# A minibinder against the strands and helices of a BppU family protein

This site asks one small protein to satisfy two kinds of chemistry. Its strands expose backbone and small polar side chains that need well-aligned hydrogen bonds, while its loops and helices mix charges with nonpolar groups that favor burial. The target is a BppU family phage baseplate upper protein from Peptoniphilaceae, possibly a single domain of it, and the binder is a three-helix miniprotein of 67 residues. All structures here, and all gains, losses and neutral effects, are computed rather than measured.

Target sequence: MEKLFNITVDLKNNSGVYEGLVQYDNKTSIIYITLVEGLRVIELGEYEEIYCLIKRPDKVKLKIPCEVSDDKKTLKVVMTDSALSVPGVLSCEIKIHKEDEILTSGDFYLKIRKTLASGVCGDIVTNPFLPKIAGPPGPPGPPGKDGHTPIIGIDFFREEDKERMLEEINISRIKEEDIFKLF

Starting binder: SHEKEREFQVGQLLFMNLMRAAKKRAKERGLEVTKDTMLEQMAEILEEDPEVLANAKRFMEMVRENQ

In silico complex, binder last:
């Protein structure tokens, strides 16, 4: 049985903290990553190597190779027990290598819960801090949503105002006078 | 489903980036950042780019489906 996680990583902005990973789980936590740049999902072209670079709370760095989906829009990362061995927050980024080119994603953070099976001395937990304006929140455990969707840069808009804005925008009907009705 | 949750998460981020782009566009044009000017700049971006519009519409459909 596998735990499946969806995360979305922006190339230009750091993402939020994602929860639900458990210390010492091995090969059962599967992370699916979608890369975004600007207003579009990135479709991966030719590449020589794609991996997730991970920094554990004890400052050990690991890399985990990524599998690329058939449509080239999703990366798969299988989390190992070594990556999950130290409770706290992992600092992560995606690296893409092609010839002499290297592309690095924005940072994302994975929180590892201490297991009750951990009796190891020296459980050093870096107190995780989340920037309020980080990217979309990651779901804990199985992917989930809270009832509040953070939208950076428009926090003064209410949820009903945001929904009205989207409802009045369509291909054939966007006019200046219609814009004034969104709020 | 896992796939629907991924679509929603992606759509949410793309929508946030649309709002950021509209705000940046307003500032570049010397406009006050208000509800009205944000909506005007969003409308222009959506009209200029059919893919961005399609993504915004798909996200709106998913929001309605989750209610």

Each step changes the running best, and its changes carry forward only if the result scores higher.

## Contacts around the target's helices

Step 1 changes M to L at position 19 and A to F at position 43, and predicted affinity stays about level. The binder shifts, and L19 only grazes target I169, whereas M19 lay against target M165. Neither side chain at position 43 finds a lasting partner.

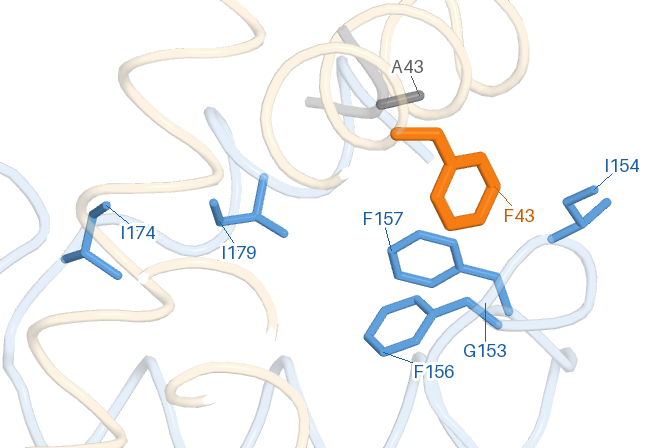
A to F at position 43 near target I174 and I179, with the old side chain gray, the new one orange and target residues blue. Here and below, any dashes link polar atoms that lie close in one sampled model; a bond that most other predictions lack is treated as absent in the text.

Step 2, L to K at position 53, is predicted to bind more tightly and becomes the running best. In helix 3, L53 hardly reached target I169, but K53 rests on target F183 in a shifted pose. Binder L13, F15 and M16 gain contacts with target D10, I179 and M165, respectively, so the benefit may come from reseating the whole binder.

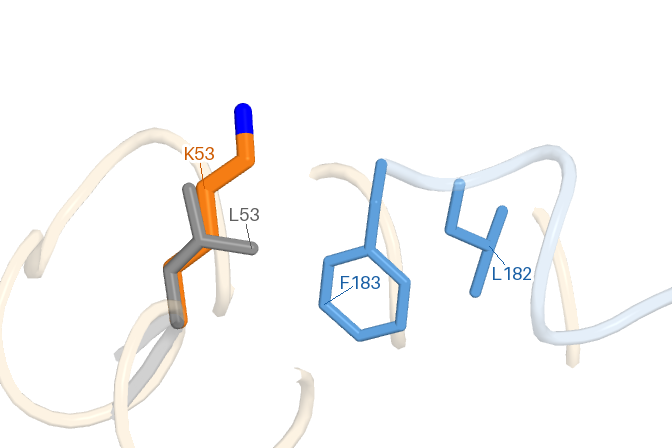
L to K at position 53 beside target L182 and F183, with the old binder laid onto the new pose.

Step 3 combines F to A at position 8 with L to H at position 46, and computed binding goes down sharply. The pose moves, and H46 loses the leucine's hold on target L182 and F183, a nonpolar patch that may suit histidine poorly. F8 had no stable target contact, but its removal could also contribute.

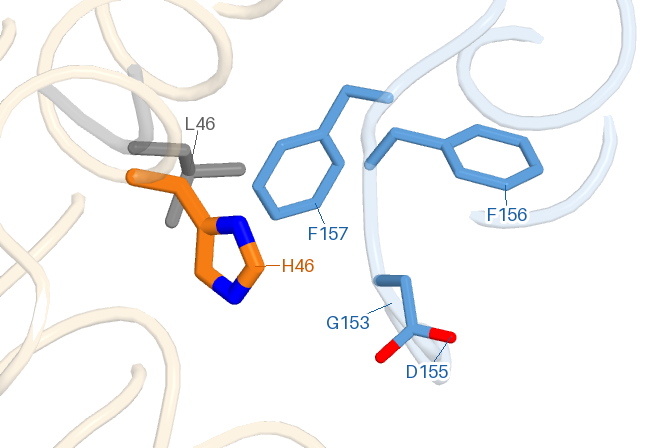
L to H at position 46 with target D155, F156 and F157, the old binder overlaid on the new pose.

With L to M at position 13 and A to K at position 43, step 4 scores above the running best and replaces it. M13 keeps the leucine's partners, target T8, D10 and V36. K43 lies against target L182, which alanine scarcely reached, plausibly using the hydrocarbon part of its long side chain. Either change could account for the gain.

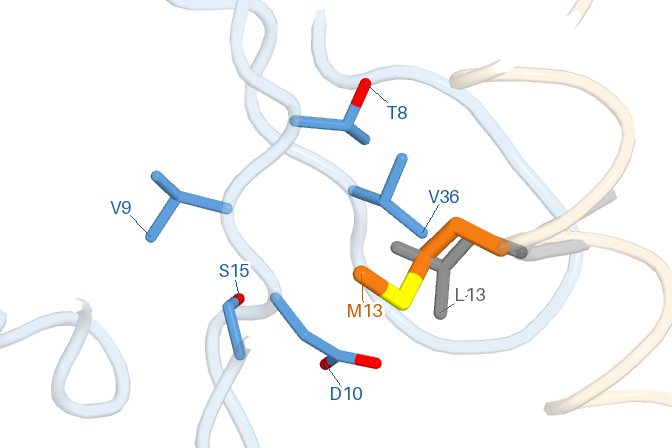
L to M at position 13 among target T8, D10 and V36.

## Helix 1 and the target's strand edge

Step 5 changes Q to N at position 9, with little effect on computed binding. Q9 hydrogen-bonds to target T8 and to the backbone of target N6 and I7. The shorter amide retains only the N6 bond, which suggests that glutamine's reach is dispensable.

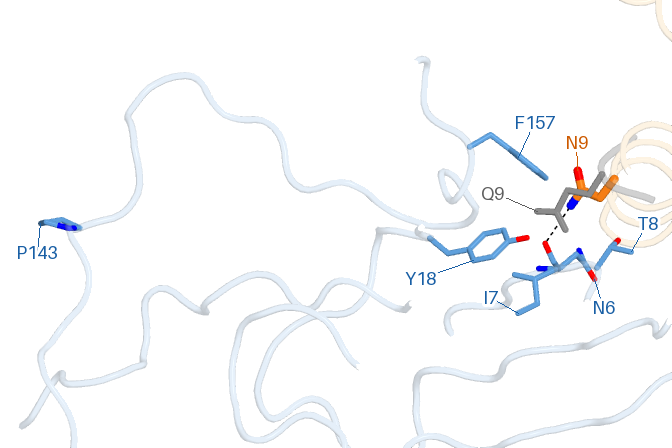
Q to N at position 9 beside target N6, I7 and T8.

In step 6, M to F at position 16 scores level with the running best. The ring keeps target M165 and exchanges target F157 for E168 and I169. Binder M19, K23 and M38 lose packing on the residues it now covers, so contact seems merely to be redistributed.

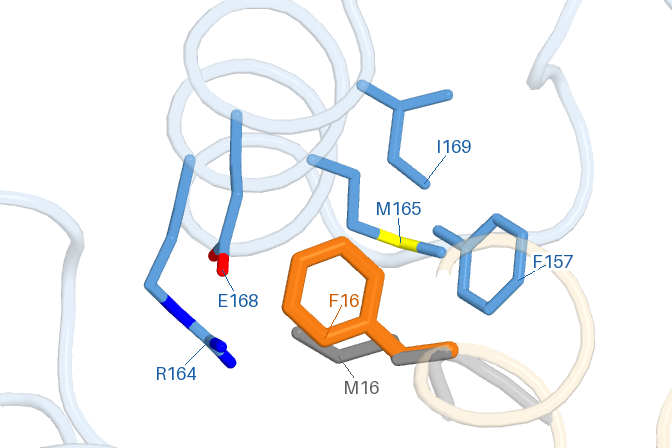
M to F at position 16 near target M165, E168 and I169.

Step 7 changes R to D at position 6, F to E at position 15, M to L at position 42 and E to Q at position 51. Predicted affinity decreases greatly, and no reliable pose emerges. In the running best, F15 sits among target F156, F157 and I179, E51 pairs with target R40, and R6 and M42 touch target N6 and L182, respectively. Burying a carboxylate and removing a salt bridge are both plausible costs, but neither is isolated.

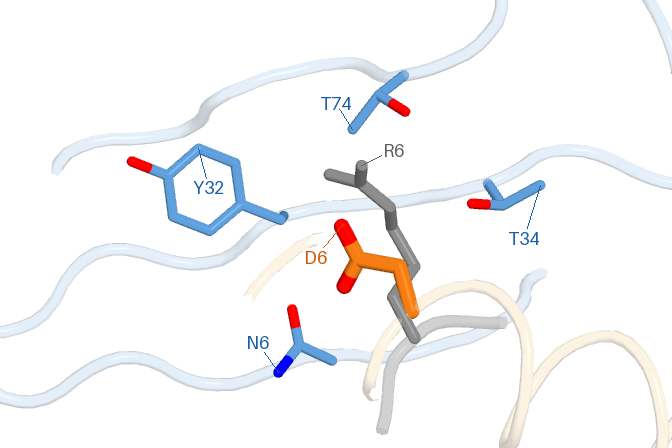
R to D at position 6 with target N6, Y32 and T74.

Step 8 pairs Q to N at position 9 with K to P at position 23, and computed binding barely moves. N9 again bonds to the backbone of target N6. P23 keeps target I169 but gives up the lysine's contacts with target E168. Proline usually strains a helix, and the contacts do not explain its tolerance here.

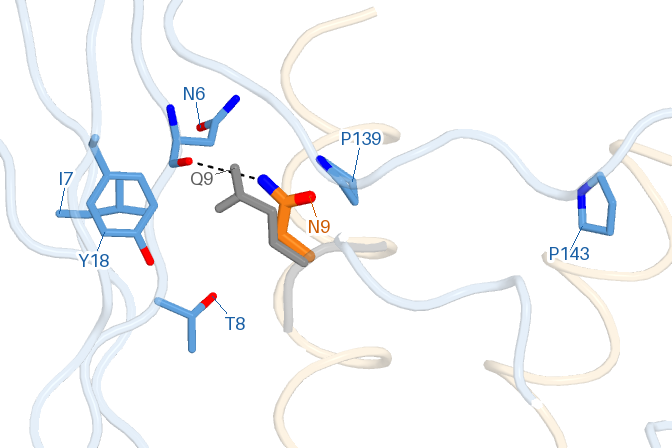
Q to N at position 9 with target N6, T8 and Y18.

Step 9, Q to N at position 9 with L to A at position 46, is expected neither to help nor to hurt. N9 behaves as before, and A46 still touches target F183 while losing L182. Bulk therefore appears unnecessary at position 46.

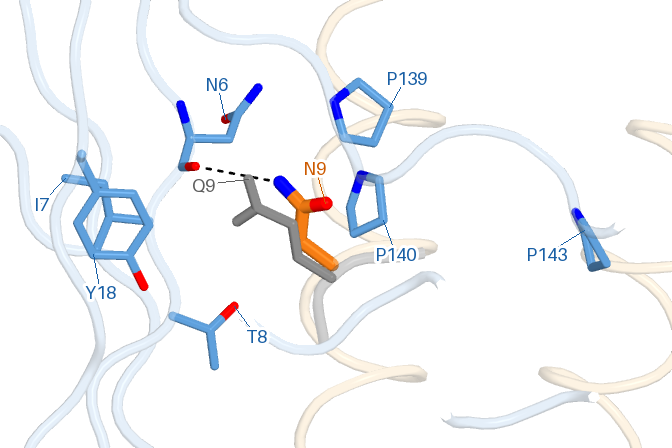
Q to N at position 9 near target N6, I7 and T8.

Step 10 changes Q to S at position 9 and R to K at position 20, leaving predicted affinity much the same. S9 hydrogen-bonds to target T8 through backbone and side chain, and the backbone of binder V10 joins in. This may offset the loss of R20's salt bridges to target D10 and E168, as K20 instead leans on target M165.

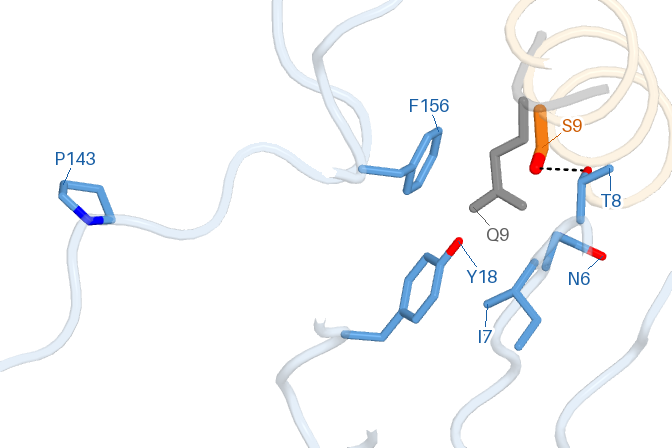
Q to S at position 9 beside target N6, I7 and T8.

## The target's L39 loop and helical patches

Step 11 changes L to A at position 14, and the design is predicted to bind far more weakly. L14 nestles among target V36, L39 and R40, whereas the alanine variant cannot be placed with confidence. A methyl group is probably too small to fill this nonpolar niche.

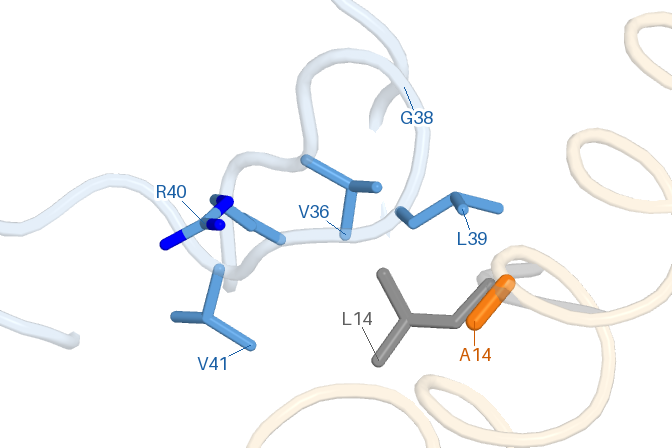
L to A at position 14 among target V36, L39 and R40.

In step 12, L to A at position 18 and M to R at position 38 are together expected to hurt. Position 18 only brushes target L39 either way. R38 leaves target I169 and I171 for I174, and binder M16 and M19 lose packing too. The charge may disturb this nonpolar cluster, or L18 may support the binder's fold.

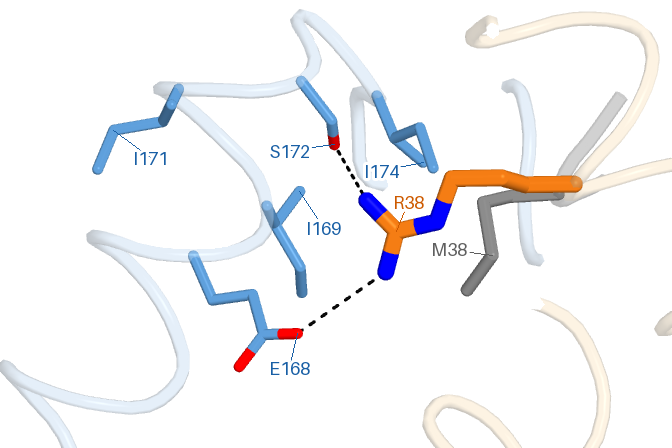
M to R at position 38 near target I169, I171 and I174.

Step 13 changes L to F at position 46, K to R at position 53, A to N at position 56 and R to K at position 64. Computed binding holds steady. These positions keep their packing along target F180, L182 and F183. R53 adds a hydrogen bond to the backbone of target F183, perhaps balancing the loss of R64's salt bridge to target E176.

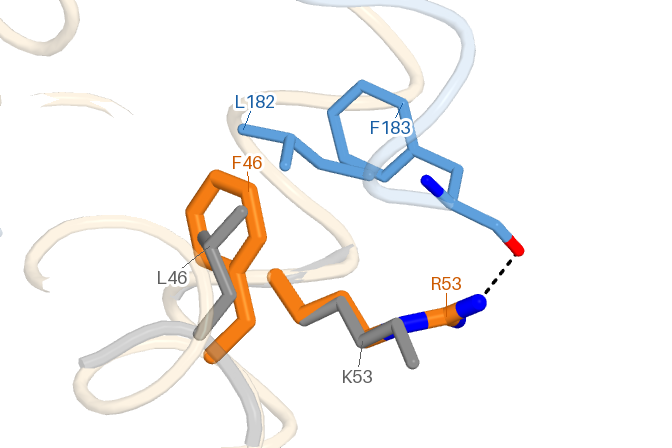
L to F at position 46 and K to R at position 53 beside target L182 and F183.

## The length of helix 1 and the face of helix 3

Step 14, H to S at position 2 with R to K at position 20, scores below the running best. S2 preserves the hydrogen bonds to target N6 but loses the ring's packing against target L4, N6 and Y32. K20 touches target E168 without arginine's salt bridges. Because K20 is tolerated in step 10, the missing ring is the likelier cause, though it is not tested alone.

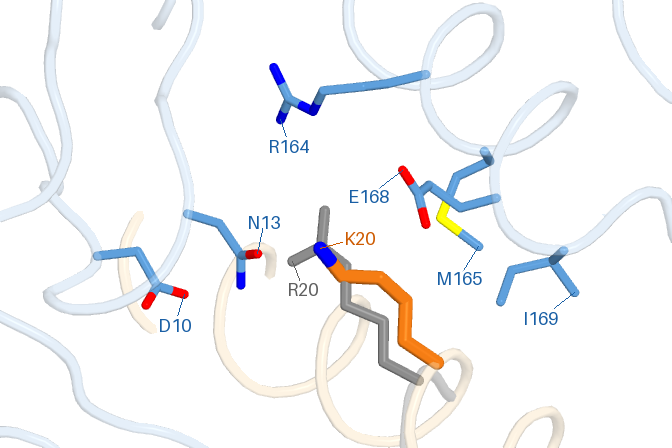
R to K at position 20 among target D10, N13 and E168.

Step 15 changes Q to N at position 9, L to A at position 46, F to L at position 59 and V to F at position 63. Predicted affinity increases, and all four carry forward. N9 now directs its hydrogen bonds to target T8, and A46 touches target F183. L59 keeps target F156, while the larger F63 spans target D155 and F156. The first two changes are neutral in step 9, which points to the helix 3 pair, acting alone or together with them.

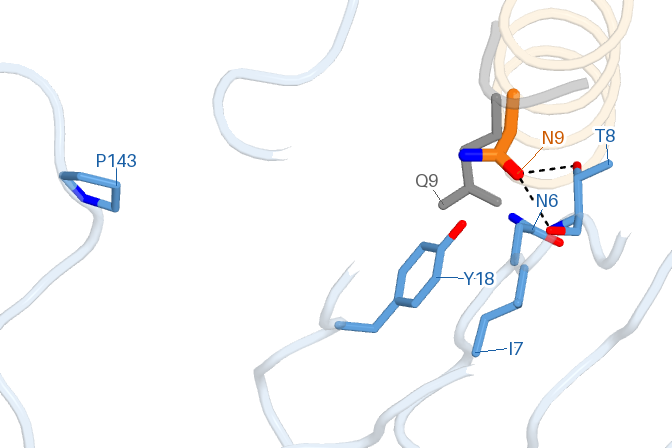
Q to N at position 9 alongside target N6, I7 and T8.

Step 16 changes N to L at position 9, L to M at position 14, M to V at position 16 and K to M at position 57. Computed binding goes down steeply, with no trustworthy pose to inspect. Leucine cannot reproduce N9's side-chain bonds to target T8. The other changes may disturb packing against target V36 and L39 (position 14), F157 and M165 (position 16) or F183 (position 57).

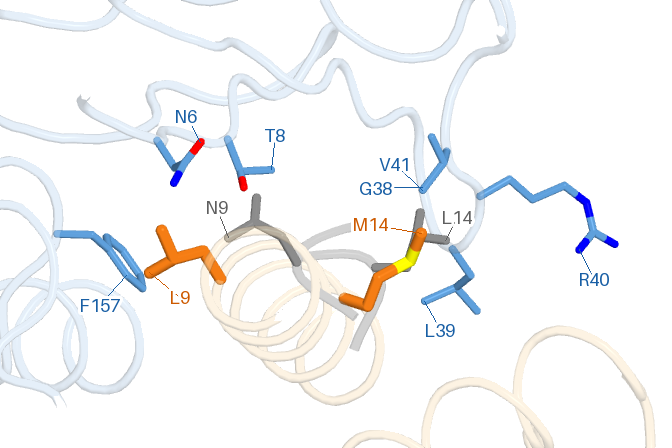
L to M at position 14 and N to L at position 9 with target T8, L39 and R40.

After N to S at position 9 and M to F at position 19 in step 17, predicted affinity is essentially unchanged. Serine maintains hydrogen bonding to target T8. F19 trades target I154, F157, M165 and I169 for I171 and I174, apparently one nonpolar surface for another.

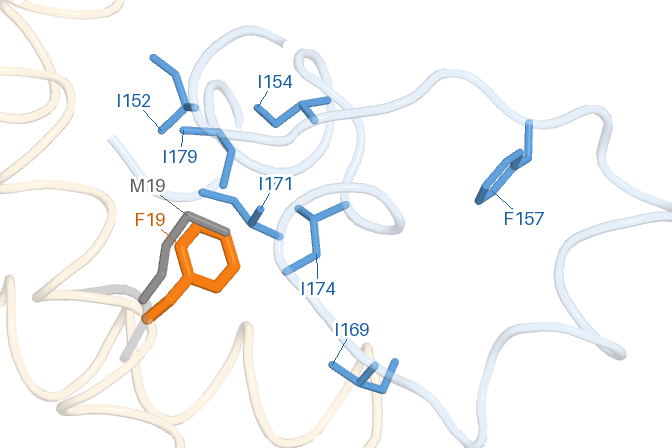
M to F at position 19 among target F157, I169, I171 and I174.

Step 18 changes R to I at position 6 and L to Q at position 18, and scores far below the running best. Local contacts explain little, since I6 still meets target N6 and Q18 remains peripheral. However, binder H2 loses its backbone bond to target N6, and N9 loses bonds to target T8 while gaining one to N6. Either change may unsettle helix 1 along the strand.

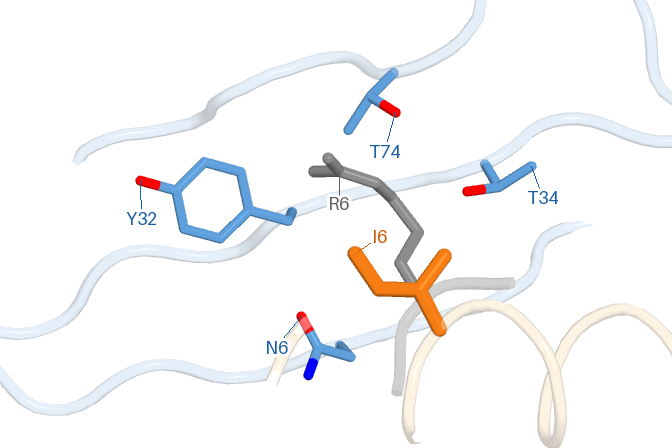
R to I at position 6 near target N6, Y32 and T34.

## The whole interface

The overall best is the design from step 15, which is predicted to bind far more tightly than the start. It carries K53 from step 2, M13 and K43 from step 4, and N9, A46, L59 and F63 from step 15, and its interface is modelled with confidence.

Final binder: SHEKEREFNVGQMLFMNLMRAAKKRAKERGLEVTKDTMLEQMKEIAEEDPEVKANAKRLMEMFRENQ

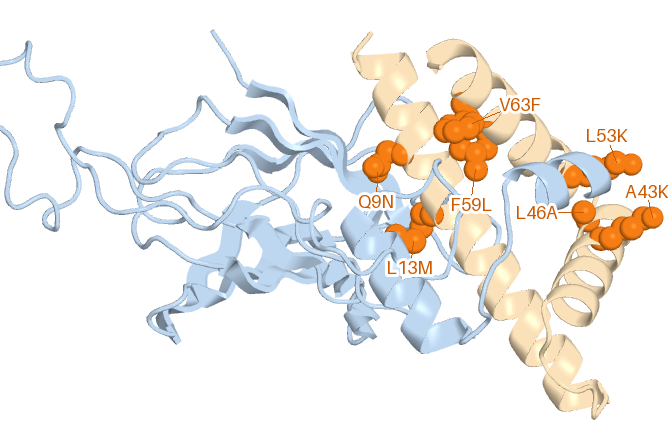
The final complex, with the target pale blue, the binder pale orange and side chains that differ from the start as orange spheres.

Along the target's strands and adjacent loop, the predictions favor leucine at binder position 14, the clearest single requirement, against target V36, L39 and R40. They also favor a hydrogen-bonding side chain at position 9 (N, Q or S) and probably histidine at position 2. Around the target's helices they favor broad nonpolar coverage: binder F15, M16, M19 and M38 on the surface around target F157, M165 and I169, binder L59 and F63 at target F156, and K43 reaching target L182. Lysine is preferred to leucine at position 53, although its direct contact does not persist. Positions 16 and 19 tolerate phenylalanine, and position 46 accepts A, L or F.

The predictions disfavor shrinking L14 to alanine. Combined changes also argue, less certainly, against charge at positions 15 and 38, histidine at 46, leucine at 9, and replacing binder R6, L18 or the E51 that pairs with target R40.